A minibinder against the small subunit of exodeoxyribonuclease 7

The surface this binder covers on the exodeoxyribonuclease 7 small subunit consists of two helices and the short glycine- and threonine-rich loop joining them. It mixes leucines, a valine and a tryptophan with charged side chains. The binder, a helical protein of 93 residues, meets it with its second and third helices.

Target sequence: MAKKDSGTATAAGADAPGYEQARDELIDVVRRLETGGTTLEESLALWERGEELAKVCRRWLDGARARLDASLADPAQTSGPDDRG

Starting binder: SSSERLIEAMRRLVREVIEAEGLDPNSPVARLLRGLVILAAKTSDPGRVARALFNVALQEAEDAERVRRVIERAAEESPELREQYERFLAARA

In silico complex, binder last:
């Protein structure tokens, strides 16, 4: 089994640090914007970084959802995604 | 959901701030404000992005008192936005 996919799908299965690192950095970017003290240019750069990180996280989540949907072809009940309230 | 209601309230707030401040829709400030709403829809913690939005709107305001009133009115119409605004104010105390 040389490759599971073409690209970054290895991060979705066994390499949790890749996704978690991007998520943690995204949280930090938003925290810095929330705290303030950055210039408008710094804030724009932080927002652009946050958009890049959000795209990374979204690609991982889309891949995980596709694998989950394939696993759930069986009607067996699952708890599904976490609820947000 | 509460997250969807928060993001919708943020979108309305950004529109009202842009109008109240007479911002060019293509200005860096207007782009940043709208970008934060988009980011909120992509993150697991849209509340923190809402608080970043308050900071940017007030920091970049021509008239911070006017923007504060716009935020307060929006918070009266949205319990989700009000919760985040109260947290924002508490963090500044």
């Amino acid at each position: 089994m040389a490759k599971k996919d073409s690209g970054t799908a290895t991060a979705a299965g066994a390499d949790a640090p890749g996704y978690e690192q991007a998520r943690d950095e995204l949280i930090d970017v938003v925290r810095r914007l929330e705290t303030g003290g950055t210039t408008l240019e710094e804030s724009l750069a932080l927002w652009e970084r946050g958009e890049e990180l959000a795209k990374v996280c979204r690609r991982w989540l889309d891949g995980a959802r596709a694998r989950l949907d394939a696993s759930l072809a069986d009607p067996a009940q699952t708890s599904g995604p976490d609820d947000r309230g | 959901s509460s997250s969807e209601r928060l993001i919708e309230a943020m979108r309305r707030l950004v529109r009202e701030v842009i109008e109240a401040e007479g911002l060019d829709p293509n200005s860096p400030v207007a782009r940043l404000l709208r970008g934060l709403v988009i980011l909120a829809a992509k993150t697991s913690d849209p509340g923190r992005v809402a608080r970043a939005l308050f900071n940017v709107a007030l920091q970049e305001a021509e008239d911070a008192e006017r923007v504060r009133r716009v935020i307060e009115r929006a918070a009266e119409e949205s319990p989700e936005l009000r919760e985040q605004y109260e947290r924002f104010l508490a963090a500044r105390a």

All structures here are predicted, and every verdict on binding is computed from their interfaces rather than measured. Each mutant is made from, and compared with, the best design so far, called the working design. Substitutions always refer to the binder.

The first substitution, S1D, replaces a terminal serine that has no steady contact with the target. The mutant ranks worse, and its complex cannot be modelled with confidence. The contacts do not explain this.

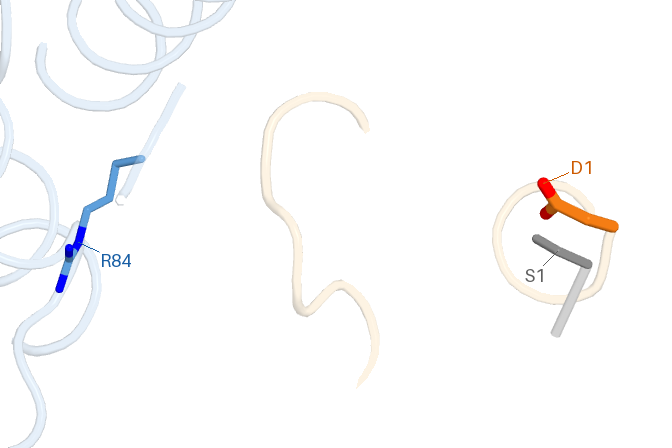
S1D and target Arg84, with the old side chain gray, the new one orange and the target blue, as in all the close-ups. Throughout, dashed lines are the polar contacts of just the one model drawn; only those that persist from model to model count as bonds in the text.

R48Q changes a third-helix arginine that rests on target Val30 and forms a salt bridge with Glu34, but also lies near the target's positively charged Arg31. The modelled interface improves, and this becomes the working design. Gln48 keeps the Val30 contact and hydrogen-bonds to the backbone of target Ile27, while binder Leu39 gains contact with target Glu51. A neutral amide probably suits a site flanked by both charges, since it can bond without being repelled.

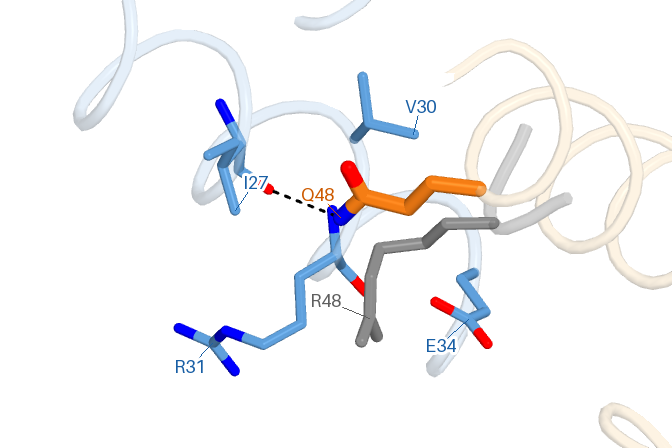
R48Q with target Ile27, Val30, Arg31 and Glu34.

In the second helix, K42V replaces a lysine that lies against target Glu51 and forms a salt bridge with it. Predicted binding is far worse, with no reliable placement of the binder. Valine is short and uncharged, so the lost ion pair is a likely cause.

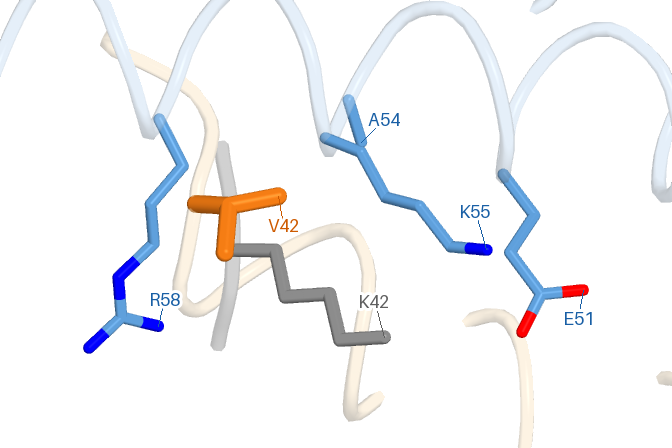
K42V with target Glu51, Ala54, Lys55 and Arg58.

Binder Leu36 only grazes target Leu33 and Trp47, and L36F enlarges it. This mutant ranks far worse and yields no trustworthy complex. Light contact need not mean spare room: a rigid ring may crowd the interface or the binder's own core.

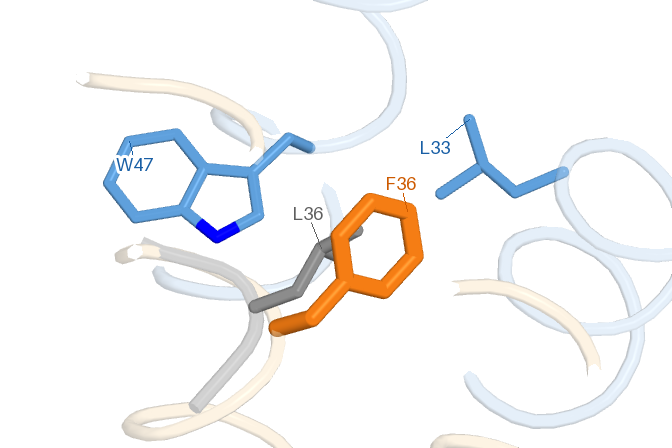
L36F with target Leu33 and Trp47.

E60H alters a third-helix glutamate that leans on target Leu40. The mutant is predicted to bind better and is carried forward. His60 contacts both Thr39 and Leu40 of the target and hydrogen-bonds to its Ser43, while binder Gln59 adds hydrogen bonds to target Thr38 and the Gly37 backbone. Histidine seems to fit because it offers a flat packing surface and polar nitrogens in one side chain.

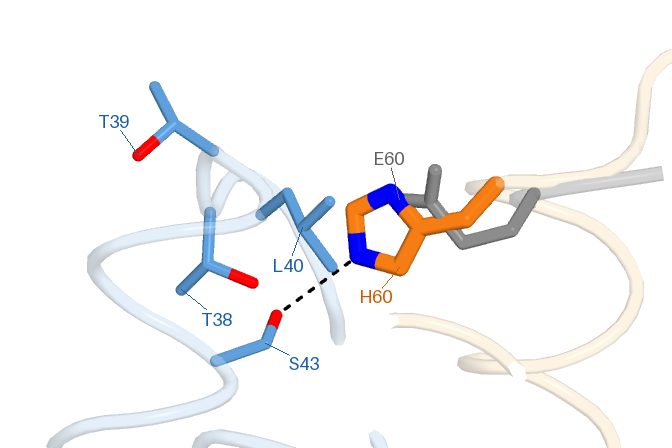
E60H with target Thr38, Thr39, Leu40 and Ser43.

K42V now returns in this new background, where the lysine pairs with target Glu51 and touches Ala54. Again the ranking is far worse, and the binder finds no dependable position. The gains around the target's loop apparently cannot make up for losing this lysine.

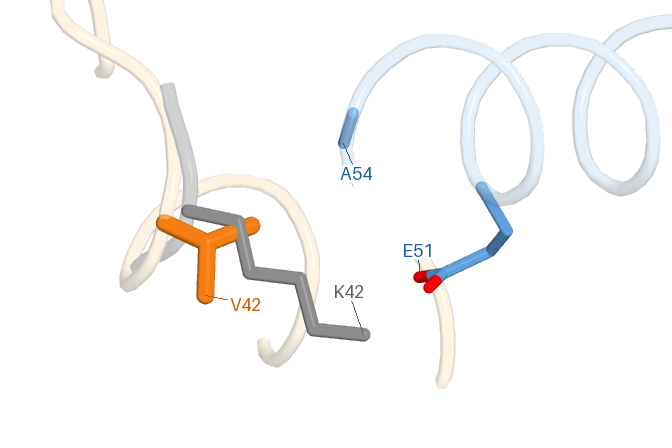
K42V laid onto the earlier design's pose, with target Glu51 and Ala54.

L39N puts a small amide in place of the second-helix leucine lying against target Glu51. The modelled interface deteriorates sharply, leaving no credible arrangement of the pair. Leucine's shape and nonpolar surface probably matter here, since even a glutamate has a hydrocarbon stem to pack against.

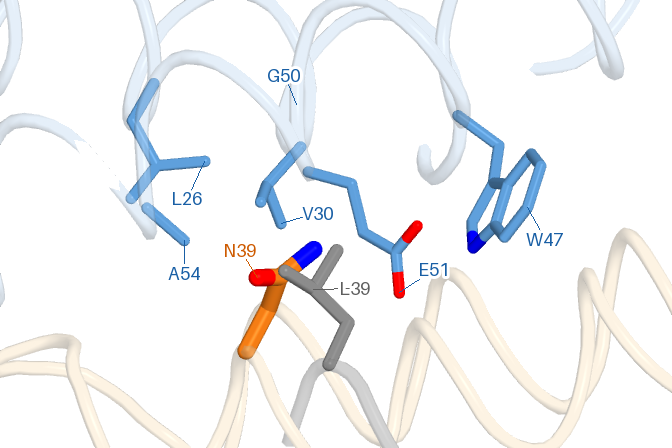
L39N with target Leu26, Val30, Trp47, Gly50, Glu51 and Ala54.

Binder Ala52, in the third helix, sits against target Leu33 and Glu34. With A52Y, the design is predicted to bind far worse, and its placement becomes uncertain. An alanine in direct contact suggests that the helices approach closely, probably too closely for tyrosine.

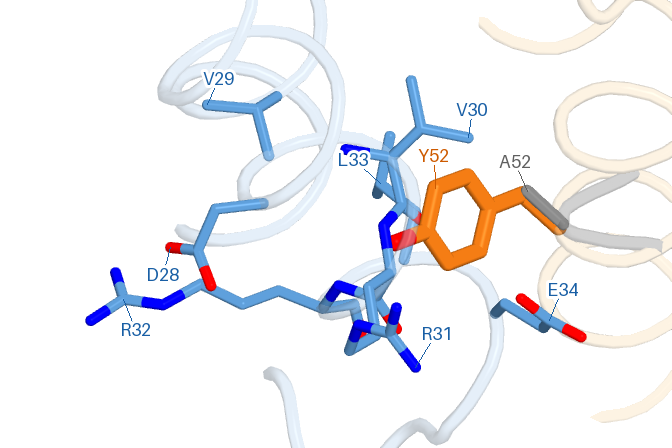
A52Y laid onto the earlier design's pose, with target residues Asp28 through Glu34.

The next mutant combines Q48R, Q59E, A74R and A90E. Gln48 bonds to the target's Ile27 backbone and touches Val30, Gln59 bonds to its Gly37 and Thr38, and neither alanine makes steady contact. The combination ranks worse. Arg48 keeps only Val30, Glu59 touches Gly36 and keeps only the Gly37 bond, and His60 loses its bond to target Ser43. Positions 74 and 90 stay off the interface. The lost hydrogen bonds are a plausible cause, consistent with the earlier preference for Gln48, but the blame cannot be apportioned.

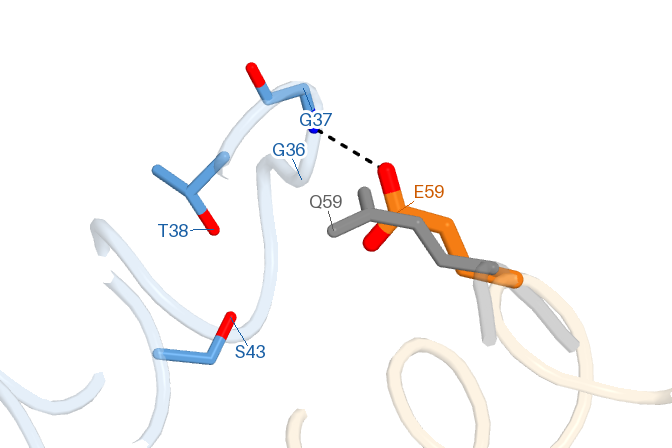
Q59E with target Gly36, Gly37, Thr38 and Ser43.

H60N exchanges the histidine that contacts target Thr39, Leu40 and Ser43 for a smaller polar residue. Predicted binding gets worse. Asn60 merely brushes Leu40, and binder Gln59 loses its bonds to the Gly37 backbone and the Thr38 side chain. With glutamate also ranking below histidine, polarity alone seems insufficient, and the ring's shape may help seat its neighbour.

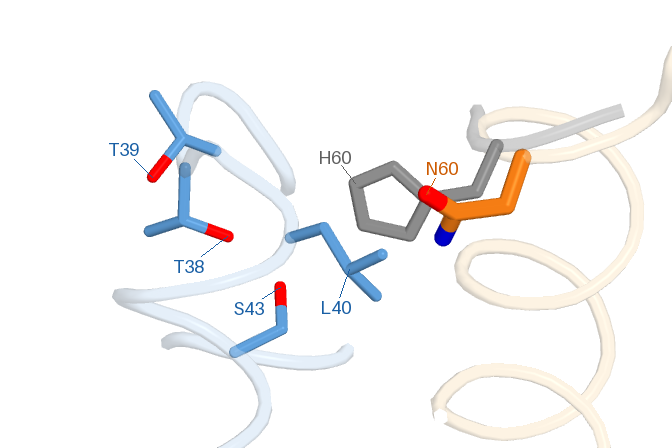
H60N with target Thr38, Thr39, Leu40 and Ser43.

L39Y revisits the leucine beside target Glu51, this time with an aromatic ring. The mutant ranks far worse, and no convincing complex emerges. Since both asparagine and tyrosine fare badly, the site appears to want a nonpolar side chain of about leucine's size.

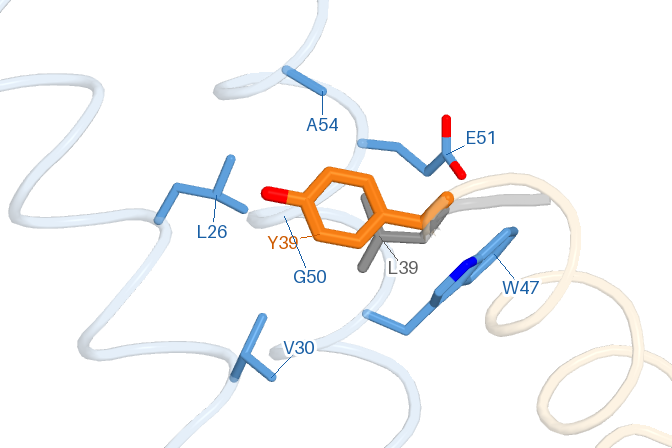
L39Y laid onto the earlier design's pose, with target Leu26, Val30, Trp47, Gly50, Glu51 and Ala54.

P28D, V29L, I38P and N55Q arrive together. In the second helix, Pro28 skims target Leu40 and Leu44, Val29 rests on Leu40, and Ile38 hardly reaches Glu51. In the third, Asn55 touches target Glu34 and bonds to the Leu33 backbone. The modelled interface improves, and all four substitutions enter the working design.

Asp28 now packs against both target leucines, Leu29 keeps Leu40, and Pro38 remains marginal. Gln55 gives up the backbone bond but extends along target Glu34, Thr35 and Gly36. Elsewhere, binder Thr43 meets target Leu26, and Gln59 gains contact with Gly36 while losing its bond to the Thr38 side chain. Broader packing may explain the gain, though no single substitution can be credited.

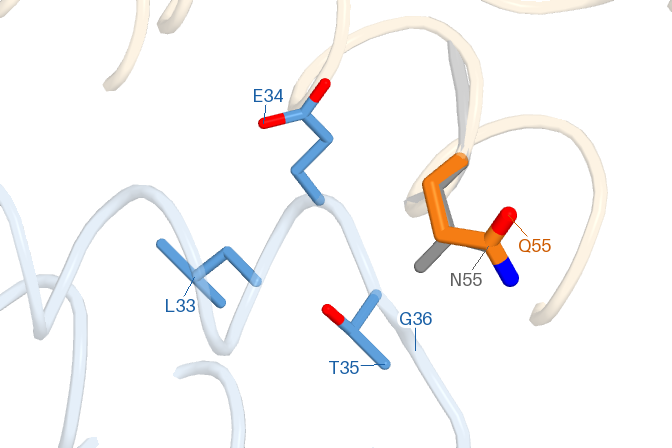
N55Q with target Leu33, Glu34, Thr35 and Gly36.

V56N makes a polar residue of a third-helix valine that scarcely meets target Leu33. The ranking is essentially unchanged, so valine stays. Asn56 bonds to target Ser43 and the Leu33 backbone, and binder Gln48 trades its Ile27 bond for one to Glu34. However, binder Leu36 and Thr43 lose their packing on target Trp47 and Leu26, respectively. The gains and losses seem to cancel.

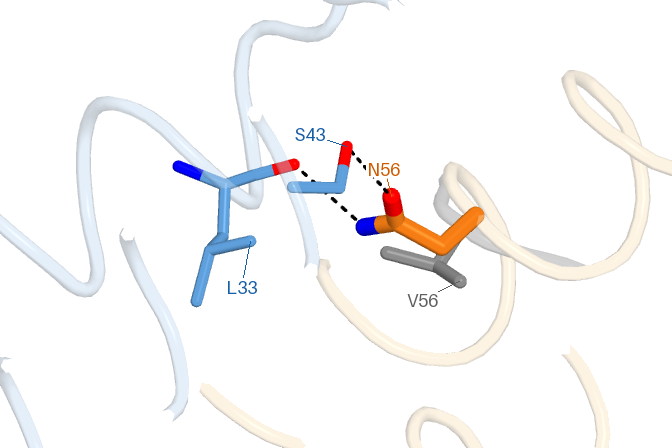
V56N with target Leu33 and Ser43.

Another mutant joins L32V, L39F, Q55E and Q59H. Leu32 nestles against target Ser43, Leu44 and Trp47, Leu39 meets Glu51, and the two glutamines follow the target from Glu34 to Thr38. It is predicted to bind far worse, without a reliable bound structure. Shortening Leu32, enlarging Leu39 or placing an acid beside target Glu34 could each contribute, but the effects cannot be separated.

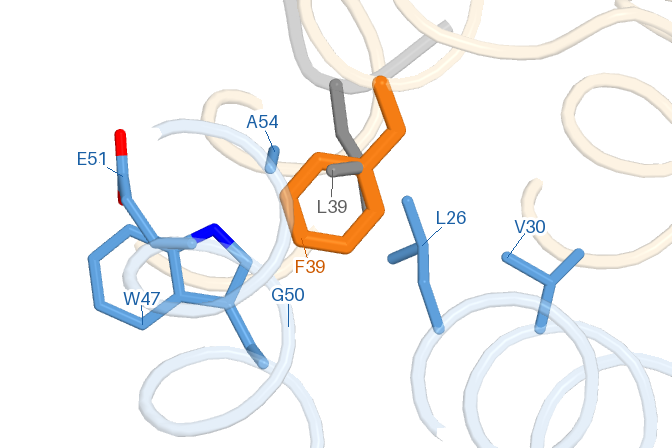
L39F with target Leu26, Val30, Trp47, Gly50, Glu51 and Ala54.

T43M lengthens a binder loop residue that touches target Leu26. Predicted binding stays about the same, and the substitution is not kept. Met43 reaches target Val30 as well, but binder Leu36 loses its packing on Trp47, perhaps offsetting the added nonpolar contact.

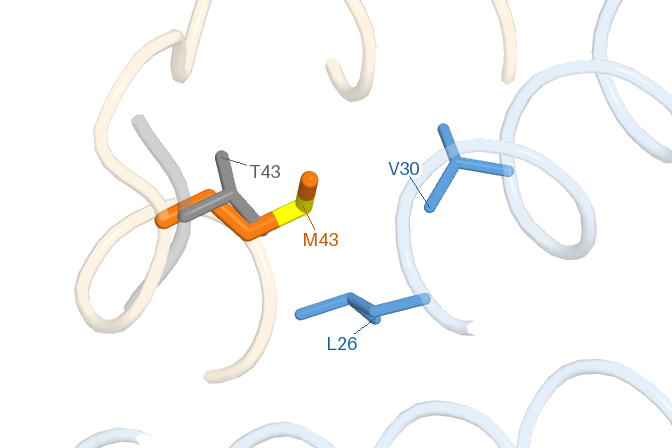
T43M with target Leu26 and Val30.

Q48L, V49I, R51Y and Q59N all fall in the third helix. Gln48 bonds to the target's Ile27 backbone and shares Val30 with Val49, Arg51 forms a salt bridge with Glu34, and Gln59 bonds to the loop backbone. The modelled interface deteriorates greatly, and the binder cannot be placed with confidence. Leucine cannot make the Ile27 bond, nor tyrosine the salt bridge, although neither loss is tested alone.

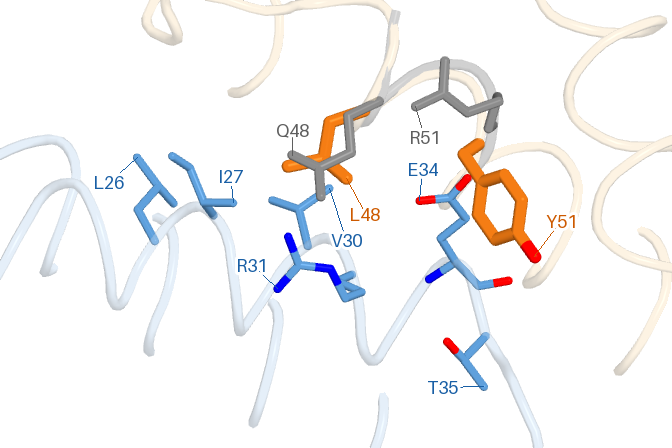
Q48L and R51Y laid onto the earlier design's pose, with target Leu26, Ile27, Val30, Arg31, Glu34 and Thr35.

L32K, G35A, L39F and H60F alter both contact helices. Leu32 lies on target Ser43, Leu44 and Trp47, and the backbone of Gly35 bonds to that same tryptophan. Leu39 touches target Glu51, while His60 meets Thr39 and Leu40 and bonds to Ser43. This mutant ranks far worse, with no dependable complex. Charge in a nonpolar patch, crowding at positions 35 and 39, and a ring unable to bond to Ser43 are all possible, unseparated causes.

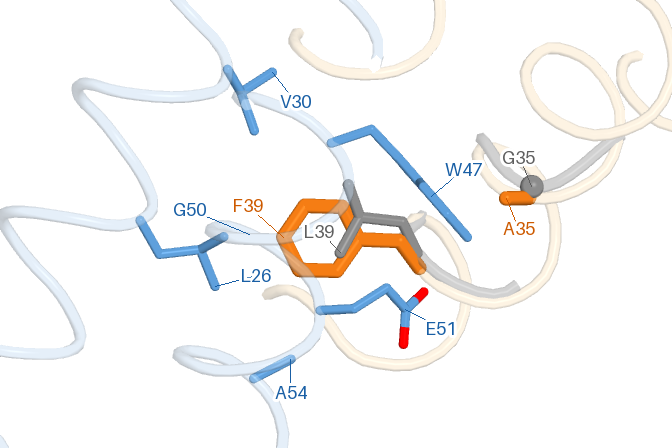
L39F and G35A laid onto the earlier design's pose, with target Leu26, Val30, Trp47, Gly50, Glu51 and Ala54.

D24E lengthens an acidic loop residue that has no steady target contact. The mutant ranks about level with the working design and is set aside. Glu24 also stays off the interface, as might be expected of so conservative a change.

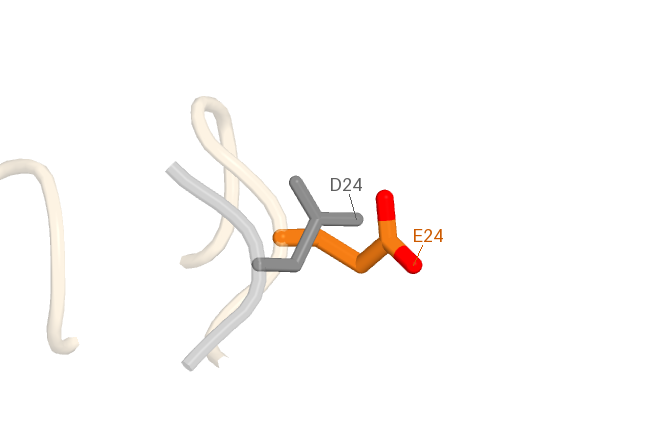
D24E, with no target residue close enough to be drawn.

The best design overall carries P28D, V29L, I38P, R48Q, N55Q and E60H. It is predicted to bind far better than the starting binder, and its interface is modelled with confidence.

Final binder: SSSERLIEAMRRLVREVIEAEGLDPNSDLARLLRGLVPLAAKTSDPGQVARALFQVALQHAEDAERVRRVIERAAEESPELREQYERFLAARA

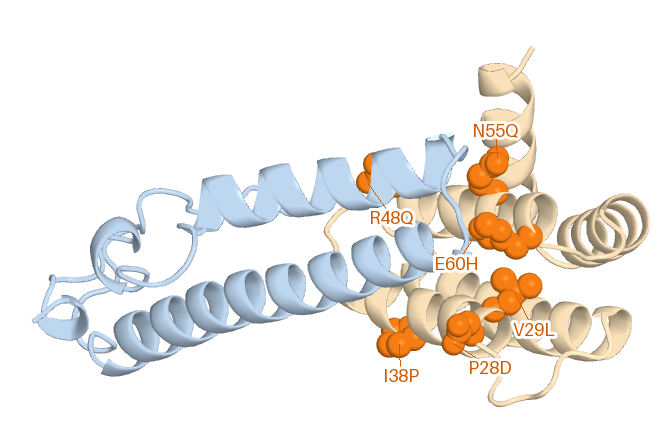
The final complex, with the target pale blue, the binder pale orange and the side chains that differ from the start as orange spheres.

The predictions favor a second helix with leucines at binder positions 36 and 39, against target Trp47 and Glu51, and a long, positive Lys42 paired with Glu51. Leu32 and Gly35 also meet Trp47, and Asp28 and Leu29 cover target Leu40, though none of these is tested alone.

On the third helix, they favor neutral Gln48 for the target's Ile27 backbone, a small Ala52 against Leu33 and Glu34, and His60 for both packing and bonding around Ser43. Arg51 pairing with target Glu34, and Gln55 and Gln59 following the target's loop, complete the modelled interface on less direct evidence. The changes to avoid are aromatic bulk at 36, 39 or 52, asparagine at 39 or 60, valine at 42, and arginine at 48 beside target Arg31. Extra contacts at 43 or 56 bring no predicted benefit when others are lost in exchange.